Mutating a minibinder against a DinB-like protein from Deinococcus radiodurans

A lone tryptophan stands out among the leucines, alanines and arginines of the mostly helical binding site on this target, a DinB-like domain-containing protein from Deinococcus radiodurans. All structures here are generated by a model, and their effects on binding are predicted rather than measured.

Target sequence: MMTCARLSHRAPQRARRRAAVLGLRVLWHLRFTQRDLLNFVREKNYTEPNWPADYWPHTQAATAEDWQAQVEAVQADRAEVLKVLDQADLLAPVAPGKSQTVLRELLLAADHAAYHTGQLALLRRLLGGGDSAS

Starting binder, 81 residues: MEVEFGFTDDGIEFRIRPDEEKDGDYYEYYVIRKFKGDPKDDEFLRAVLRELLNIVLEALEEEIENSPFLKALRRFRRRRR

Computed backbone of the complex, before any changes:
């Protein structure tokens, strides 16, 4: 038995708003890095984004429309990741002179996605998603 | 705890190294899953990687579709100036 009784209160509305905004920023970052990985593996003229400014949203605005756009982008990127898996030479370097193989980059994509999915799951609990169930 | 991949003569292992604080046991790890096959075989590598990617990416999509994040963000809709 995990807990005998858990008196749960919703986080204050300000904290829930911060969690929702942070959740969007994390999702945006996750999707950006998946796109960046696809570009790195597939583009002959790949240009590395500017760390750290390009890896996070430039705006503080956070809307439901932004969230939905990221969901759709993640779904589209998944299809492209699977195409790379099917079509690329997995043991080849991503480009001449690079030590990174396509296999290594796809494993990194899986690891990075798992990490940020865990962050999203933790942030979701701050929205009170677990209050009524347990 | 860290998850890592190990290539063996007859497959790919997913390993857990339980703790960087386990002094004296730097070689210790546990195999949590092994995929048996030729690690030089292209189709074997693709099958393993496809399974891993599908598991992780499906978990991501389940977390973000119709999620409490979407509902929370709707409560903060943009307003006219």
């Amino acid at each position: 038995m995990m807990t005998c009784a858990r008196l749960s209160h919703r986080a204050p509305q300000r904290a829930r708003r911060r969690a929702a905004v942070l959740g969007l920023r994390v999702l945006w970052h996750l999707r950006f890095t998946q796109r960046d990985l696809l570009n790195f593996v597939r583009e002959k003229n790949y240009t590395e984004p500017n760390w750290p400014a390009d890896y996070w949203p430039h705006t503080q605005a956070a809307t439901a429309e932004d969230w939905q756009a990221q969901v759709e982008a993640v779904q589209a990127d998944r299809a492209e990741v699977l195409k790379v898996l099917d079509q690329a030479d997995l043991l080849a370097p991503v480009a001449p002179g690079k030590s990174q193989t396509v296999l290594r980059e796809l494993l990194l994509a899986a690891d990075h996605a798992a990490y940020h999915t865990g962050q999203l799951a933790l942030l979701r609990r701050l929205l009170g998603g677990g209050d009524s169930a347990s | 705890m860290e998850v890592e991949f190990g290539f063996t003569d007859d497959g790919i292992e997913f390993r857990i190294r339980p703790d960087e604080e386990k002094d004296g046991d730097y070689y210790e790890y546990y195999v949590i899953r092994k995929f048996k096959g030729d690690p030089k075989d292209d189709e074997f590598l693709r099958a393993v990687l496809r399974e891993l990617l599908n598991i992780v990416l499906e978990a991501l999509e389940e977390e973000i579709e119709n999620s409490p994040f979407l509902k929370a963000l709707r409560r903060f809709r943009r307003r006219r100036r």

The binder's first helix runs from the target's Leu85 and Leu91, past Arg78, to the tryptophan, Trp67. Its second helix lies near the target's Ala20 and Leu127. Each mutant is made from, and compared with, the best design so far, called the parent sequence. Mutations are always in the binder.

1. Val56Phe and Glu63Asp both alter the first helix. Val56 rests on the target's Ala110, Ala113 and Ala114, while Glu63 lies along Thr117, Leu120 and Ala121 and forms a salt bridge with Arg124. Predicted affinity decreases sharply, and the parent sequence stays. Of those partners, Phe56 keeps only Ala114 and Asp63 only the salt bridge. The ring may be too bulky for the alanine surface, or aspartate too short to cover its patch.

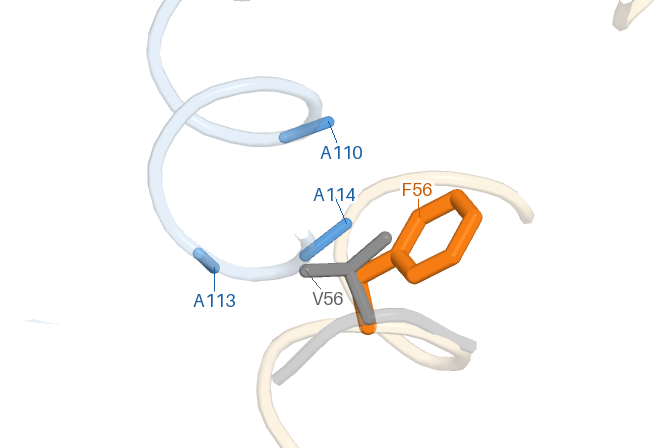
Val56Phe beside Ala110, Ala113 and Ala114, with the old side chain gray, the new one orange and the target's residues blue. Here and below, any dashes link polar atoms that lie close in one sampled model; the text counts only contacts that most of the models share.

2. Glu58Asp shortens a first-helix residue paired with the target's Arg78. Phe69Leu, in the second helix, replaces a ring touching the target's Ala20, Gly23, Trp67, Leu120, Leu123, Arg124 and Leu127. This mutant is predicted to improve binding and becomes the parent sequence. Asp58 retains the salt bridge, while Leu69 gives up Gly23 and Leu120 and reaches Ala19. Leucine may sit more comfortably in this hydrophobic patch, though either mutation could be responsible.

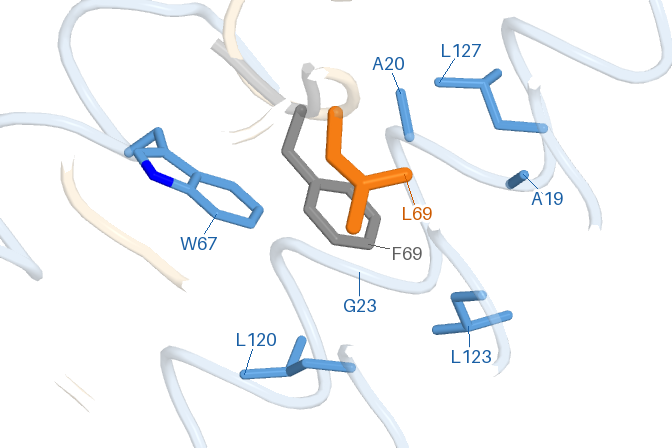
Phe69Leu among the target's Ala19, Ala20, Gly23, Trp67, Leu120, Leu123 and Leu127.

3. Ile64Tyr comes with Arg80Leu. Ile64, at the end of the first helix, nestles against the target's Leu27, Trp67, Val71 and Val74 and has a backbone hydrogen bond to Trp67; Arg80, in the tail, has no lasting contact. The pair is predicted to impair binding severely and is discarded. The model cannot place this binder reliably, so its contacts are unknown. Tyrosine plausibly overfills the pocket around position 64.

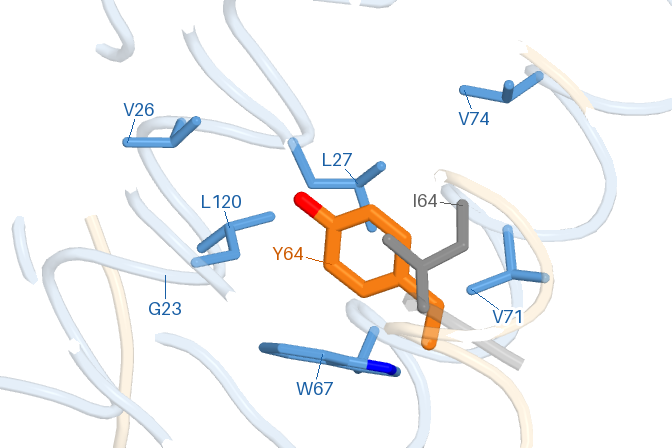
Ile64Tyr with the target's Leu27, Trp67, Val71 and Val74.

4. Asp9Lys reverses a loop charge that makes no steady target contact, and Phe76Tyr adds a hydroxyl to a tail residue lying against the target's Arg16 and Arg17. Predicted affinity is essentially unchanged, so the parent sequence stands. Lys9 stays clear of the target, and Tyr76 keeps only Arg17. Either ring can probably lie along an arginine side chain.

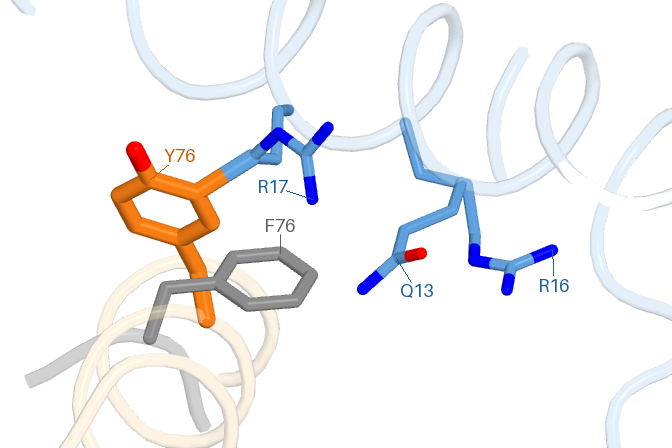
Phe76Tyr near the target's Gln13, Arg16 and Arg17.

5. Ile64Leu reshapes the side chain in the target's Leu27, Trp67, Val71 and Val74 pocket. Leu73Phe enlarges a second-helix residue touching the target's Ala20, Ala62, Thr63, Ala64 and Trp67. Predicted affinity decreases, and neither is kept. Phe73 adds Leu24, but Leu64 loses Val74 and the backbone hydrogen bond, and the binder's Glu65 loses its hydrogen bond to the target's Gln75. Isoleucine's particular shape may matter here, although the larger ring could also displace the helix.

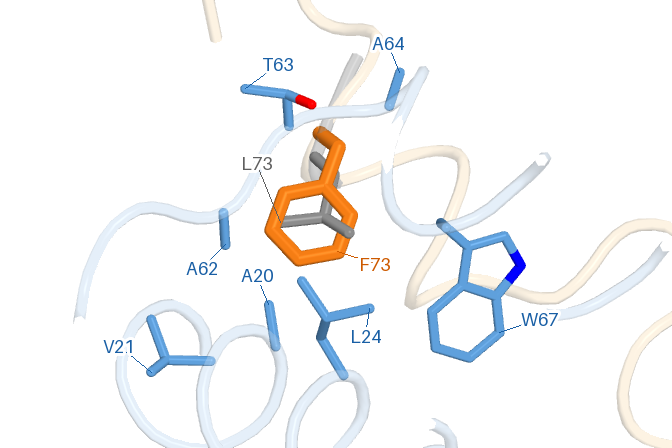
Leu73Phe among the target's Ala20, Leu24, Ala62, Thr63, Ala64 and Trp67.

6. Leu69Val and Ala72Pro fall in the second helix. Leu69 touches the target's Ala19, Ala20, Trp67, Leu123, Arg124 and Leu127, whereas Ala72 only grazes Ala20 and Leu127. The mutant is predicted to impair binding and is dropped. Val69 reaches just Arg124 and Leu127, and Pro72 has no steady partner. Valine is probably too short for the patch, and proline, lacking a backbone NH, may distort the helix.

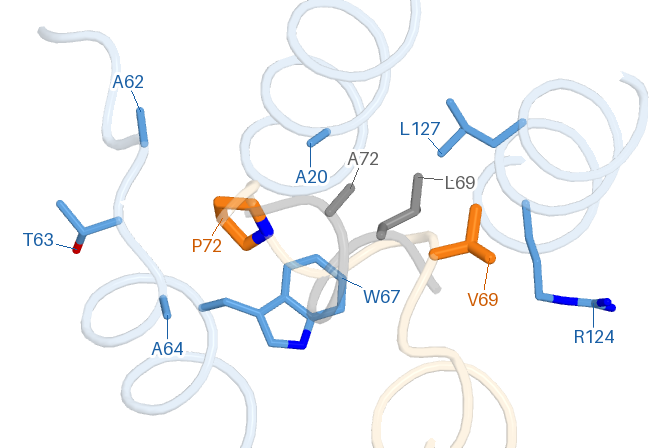
Leu69Val and Ala72Pro near the target's Ala20, Trp67, Arg124 and Leu127.

7. Gly6Arg changes a first-strand residue with no steady target contact. Glu63His replaces the glutamate that spans the target's Thr117, Leu120 and Ala121 and pairs with Arg124. Predicted affinity increases, and both mutations enter the parent sequence. His63 rests on Thr117 and Ala121 without a salt bridge. Arg6 makes no steady contact, but the binder's Met1 now meets the target's Ala114 and Thr117. Covering this surface may count for more than pairing charges, or arginine may steady the strand.

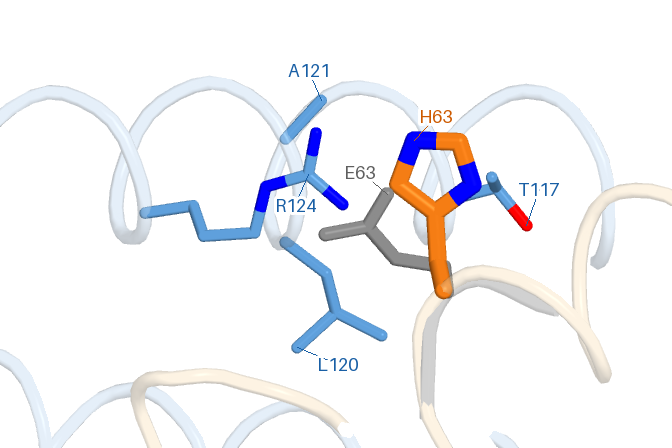
Glu63His beside the target's Thr117, Leu120, Ala121 and Arg124.

8. Pro39Lys alters a loop residue off the interface, and Leu70His replaces a second-helix leucine leaning on the target's Ala64 and Trp67. Together they are predicted to impair binding, leaving the parent sequence in place. His70 keeps both partners and adds a hydrogen bond to the Ala64 backbone. Lys39 finds no partner, and the binder's Met1 loses the target's Ala114 and Thr117. Removing proline may loosen the loop, or the new bond may not repay the partial burial of a polar ring.

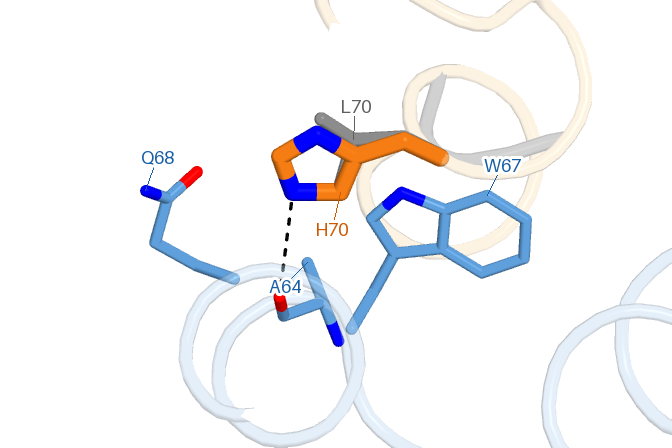
Leu70His with the target's Ala64, Trp67 and Gln68.

9. Leu70His is now paired with Phe76Tyr. In the parent sequence, Leu70 touches the target's Ala64 and Trp67, and Phe76 touches Arg17. Predicted affinity decreases, so the pair is set aside. Both new residues keep those partners, and His70 again bonds to the Ala64 backbone. Elsewhere, the binder's Arg46, Leu49 and Leu69 lose packing against the target's Asp86, Leu103 and Ala19, respectively. The contacts at the mutated positions do not explain the decrease.

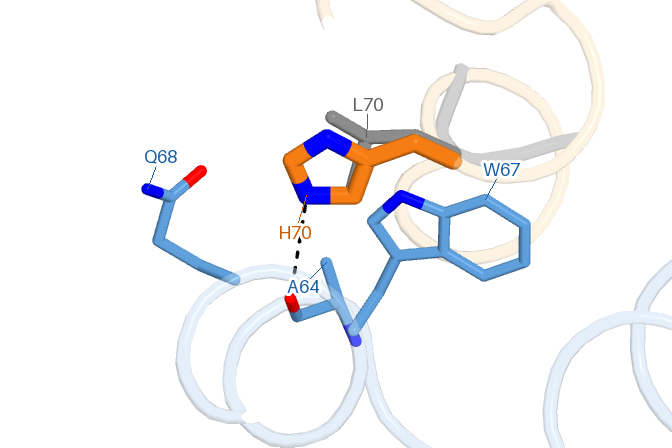
Leu70His next to the target's Ala64, Trp67 and Gln68.

10. Leu73Met is made alone, replacing the leucine that sits among the target's Ala20, Ala62, Thr63, Ala64 and Trp67. A large decrease in predicted affinity follows, and the leucine stays. Met73 reaches Leu24 but lets go of Ala64. Phenylalanine also reached Leu24 in a mutant that fared worse than its parent, which suggests that this pocket prefers a compact, branched side chain to one that extends farther.

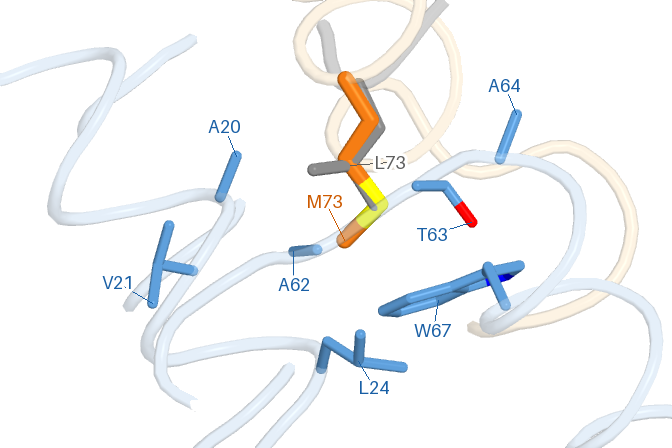
Leu73Met among the target's Ala20, Leu24, Ala62, Thr63, Ala64 and Trp67.

11. Pro39Lys, at the loop position without target contacts, joins Phe76Tyr, where the old ring touches the target's Arg17. The combination is predicted to impair binding and is not retained. Tyr76 holds Arg17, and Lys39 stays off the target. The binder's Phe7 and Ile12 gain contact with the target's Leu107, while its Met1 again loses Ala114 and Thr117. Both mutants carrying Lys39 show this loss, hinting that the loop influences how the strands sit.

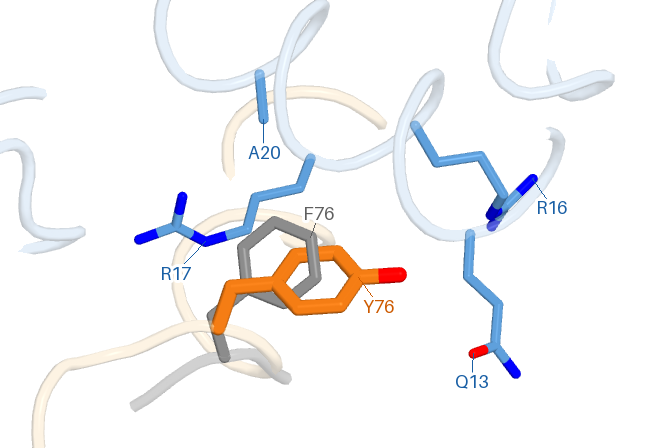
Phe76Tyr near the target's Gln13, Arg16, Arg17 and Ala20.

12. Pro18Phe is a single mutation in the second strand, where the proline makes no steady target contact. It is predicted to improve binding and gives the new parent sequence. Phe18 makes no steady contact either. The binder's Ala72 settles against the target's Leu127, while a few contacts elsewhere disappear, so the interface offers no clear explanation. Phenylalanine suits a strand better than proline does, and the benefit may come through the binder's own fold.

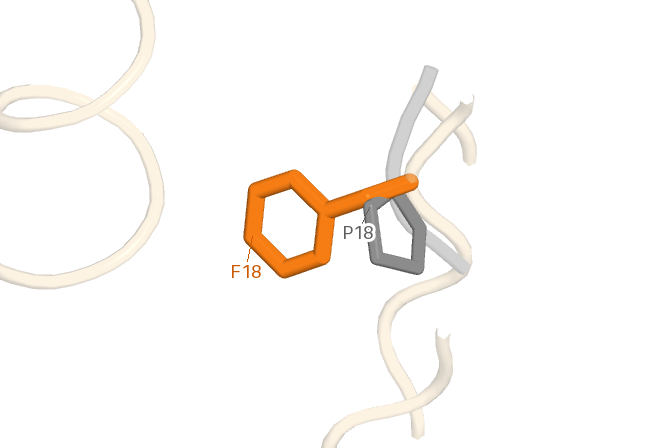
Pro18Phe, with no target residue close enough to be drawn.

13. Leu45Gln replaces a first-helix leucine resting on the target's Leu91 and Leu103, and Ala72Gly removes the methyl group touching Leu127. Predicted affinity decreases, and the parent sequence is kept. Gln45 only brushes the target's Leu90, Leu91 and Leu103, and Gly72 hardly reaches Ala20. A polar amide is probably a poor match for these leucines, and glycine may also weaken the second helix.

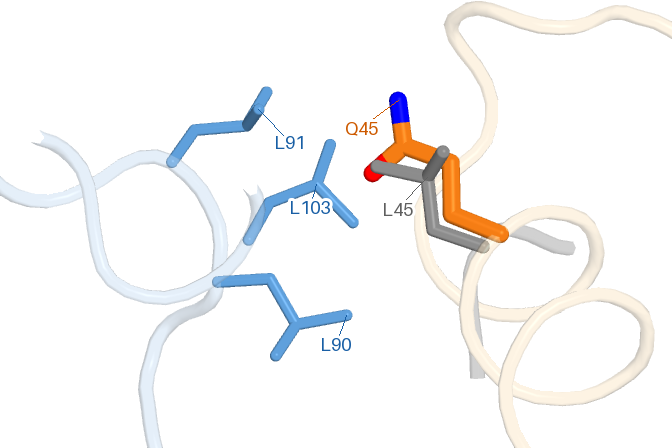
Leu45Gln beside the target's Leu90, Leu91 and Leu103.

14. Ile12Glu changes a second-strand residue with no steady target contact. With it comes Leu70His, where the leucine now touches the target's Ala64, Trp67 and Gln68. Predicted affinity decreases steeply, and the mutant is rejected. Glu12 has no target partner, while His70 trades Gln68 for the hydrogen bond to the Ala64 backbone. That small exchange hardly explains the drop; a charge at position 12 may disrupt the binder's own hydrophobic packing.

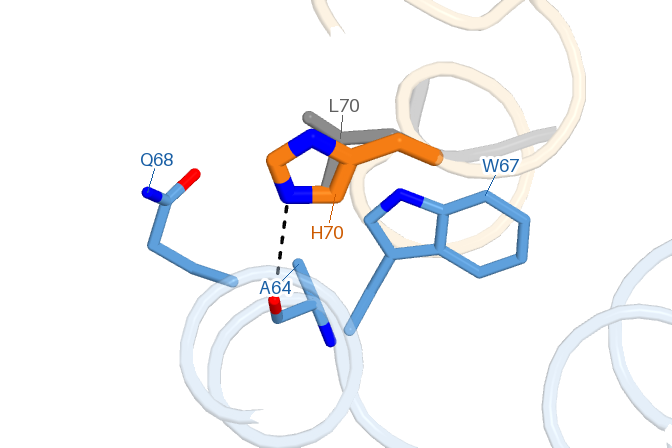
Leu70His against the target's Ala64, Trp67 and Gln68.

15. Leu57Tyr replaces a first-helix leucine lying along the target's Arg78, and Leu70His again replaces the one beside Ala64, Trp67 and Gln68. There is no appreciable change in predicted affinity, and the parent sequence remains. Tyr57 keeps Arg78 and forms a hydrogen bond to the target's Gln34, while His70 bonds to the Ala64 backbone. These bonds may simply replace ones that the polar groups would make with water.

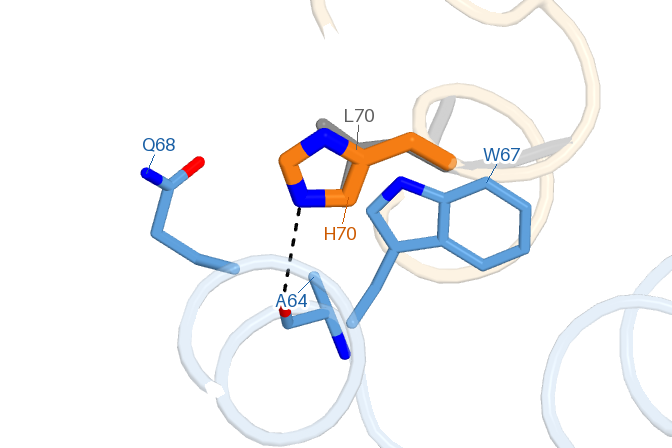
Leu70His alongside the target's Ala64, Trp67 and Gln68.

16. Phe76Tyr and Arg80Ser both lie in the tail. Phe76 now touches the target's Gln13, Arg16 and Arg17, and Arg80 has no steady partner. Predicted affinity holds level, so neither is adopted. Tyr76 rests on Gln13 and Arg17 and forms a hydrogen bond to Arg16, while Ser80 stays free. Arginine thus seems dispensable at position 80, which points toward Ile64Tyr as the likelier problem in mutant 3.

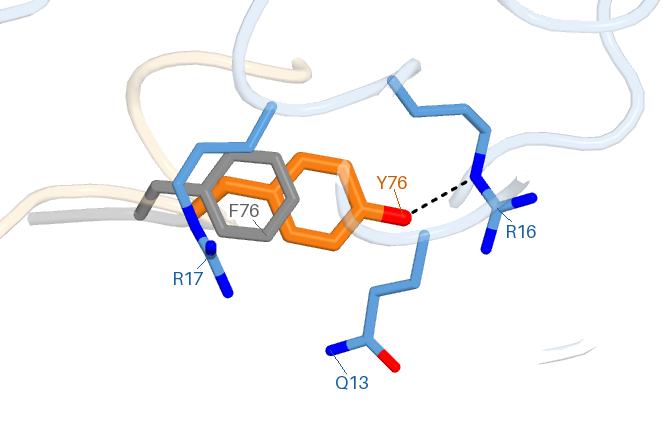
Phe76Tyr with the target's Gln13, Arg16 and Arg17.

17. Ile32Pro changes a third-strand residue off the interface, and Leu57Tyr replaces the leucine against the target's Arg78. The predicted effect on binding is negligible, and the parent sequence carries on. Pro32 makes no steady contact, and Tyr57 again keeps Arg78 and bonds to Gln34. Position 57 appears to have room for a ring, with no evident reward for the hydroxyl.

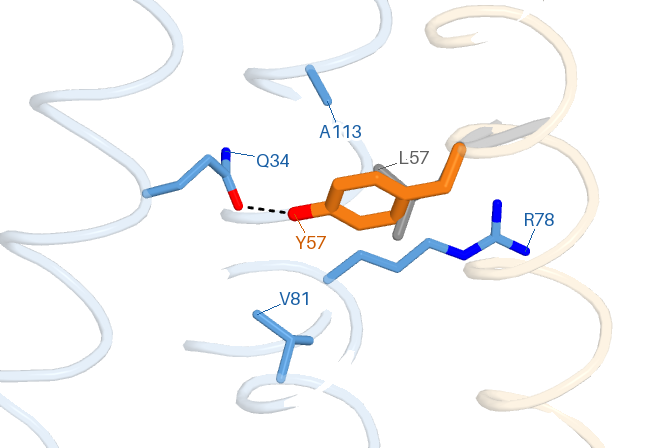
Leu57Tyr near the target's Gln34, Arg78, Val81 and Ala113.

18. Leu70His is made by itself, removing the leucine that touches the target's Ala64, Trp67 and Gln68. Predicted affinity stays about the same, and the mutation is not taken up. His70 keeps Ala64 and Trp67, and its hydrogen bond to the Ala64 backbone perhaps offsets the lost Gln68 contact. Since histidine alone is neutral in this parent sequence, Ile12Glu is the probable cause of the drop in mutant 14.

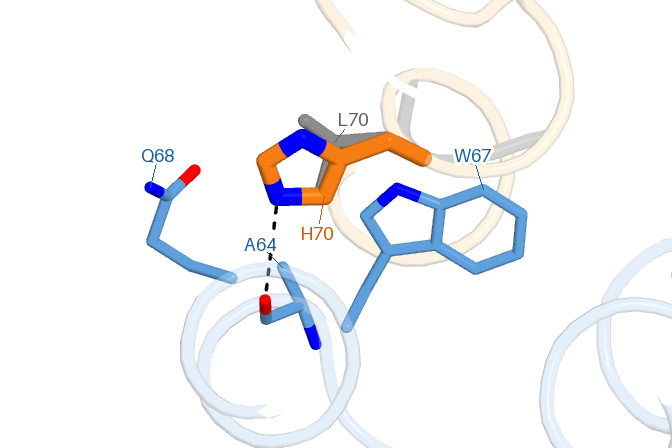
Leu70His beside the target's Ala64, Trp67 and Gln68.

19. Leu70His and Phe76Tyr are combined in the current parent sequence, where Leu70 meets the target's Ala64, Trp67 and Gln68 and Phe76 meets Gln13, Arg16 and Arg17. Little changes in predicted affinity, and the parent sequence is retained. His70 bonds to the Ala64 backbone, and Tyr76 bonds to Arg16. The same pair was predicted to impair binding in mutant 9, before Pro18Phe, so its effect may depend on the surrounding sequence.

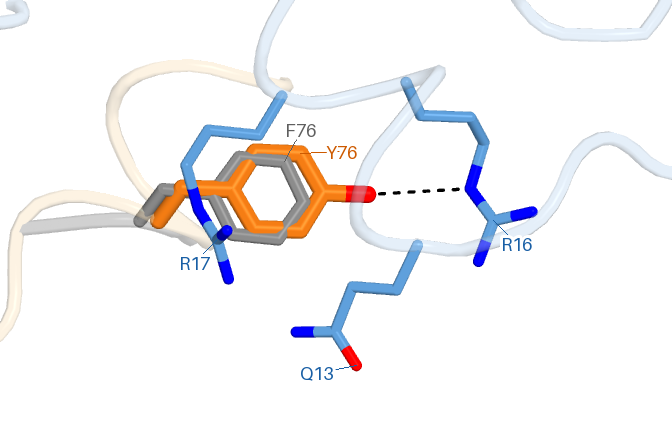
Phe76Tyr beside the target's Gln13, Arg16 and Arg17.

The best design overall is mutant 12, carrying Gly6Arg, Pro18Phe, Glu58Asp, Glu63His and Phe69Leu. Its interface is modelled with confidence, and its predicted affinity is far higher than that of the starting binder.

Final sequence: MEVEFRFTDDGIEFRIRFDEEKDGDYYEYYVIRKFKGDPKDDEFLRAVLRELLNIVLDALEEHIENSPLLKALRRFRRRRR

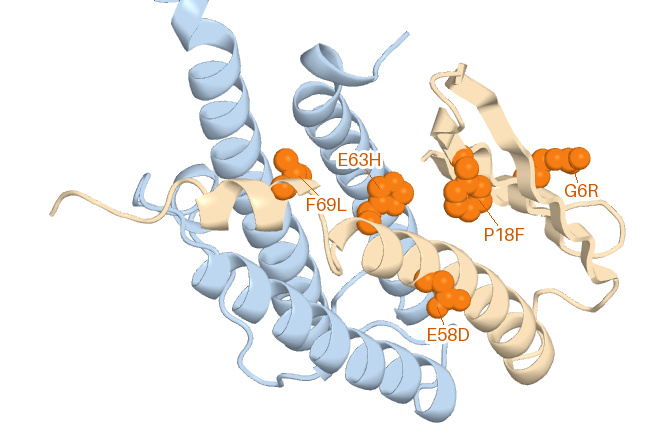
The whole final complex, with the target pale blue, the binder pale orange and the side chains that differ from the start as orange spheres.

For this target, the predictions favor closely fitted aliphatic side chains around Trp67: isoleucine at binder position 64 and leucine at 69 and 73. Along the first helix, the favored design has Leu45 against the target's Leu91 and Leu103, and the small Val56 against its alanine patch. Histidine at 63 covers the target's Thr117 and Ala121, with no apparent need for a salt bridge to Arg124.

The binder's Leu49, Leu52, Leu53 and Leu60 continue the hydrophobic stripe. Its Asn54, Asp58 and Glu61 engage the target's Arg78, and its Arg46 and Arg50 hold the region around Asp86. Of these, only position 58 is varied, and it keeps its salt bridge with either acid.

Extra hydrogen bonds from positions 57, 70 and 76 bring no predicted gain. Positions off the interface still matter: the predictions favor phenylalanine over proline at 18 and argue against glutamate at 12. The clearest thing to avoid is methionine at 73. On the weaker evidence of paired mutations, the predictions also disfavor aromatic rings at 56, 64 and 73, leucine at 64, aspartate at 63, valine at 69, glutamine at 45, lysine at 39, and proline or glycine at 72.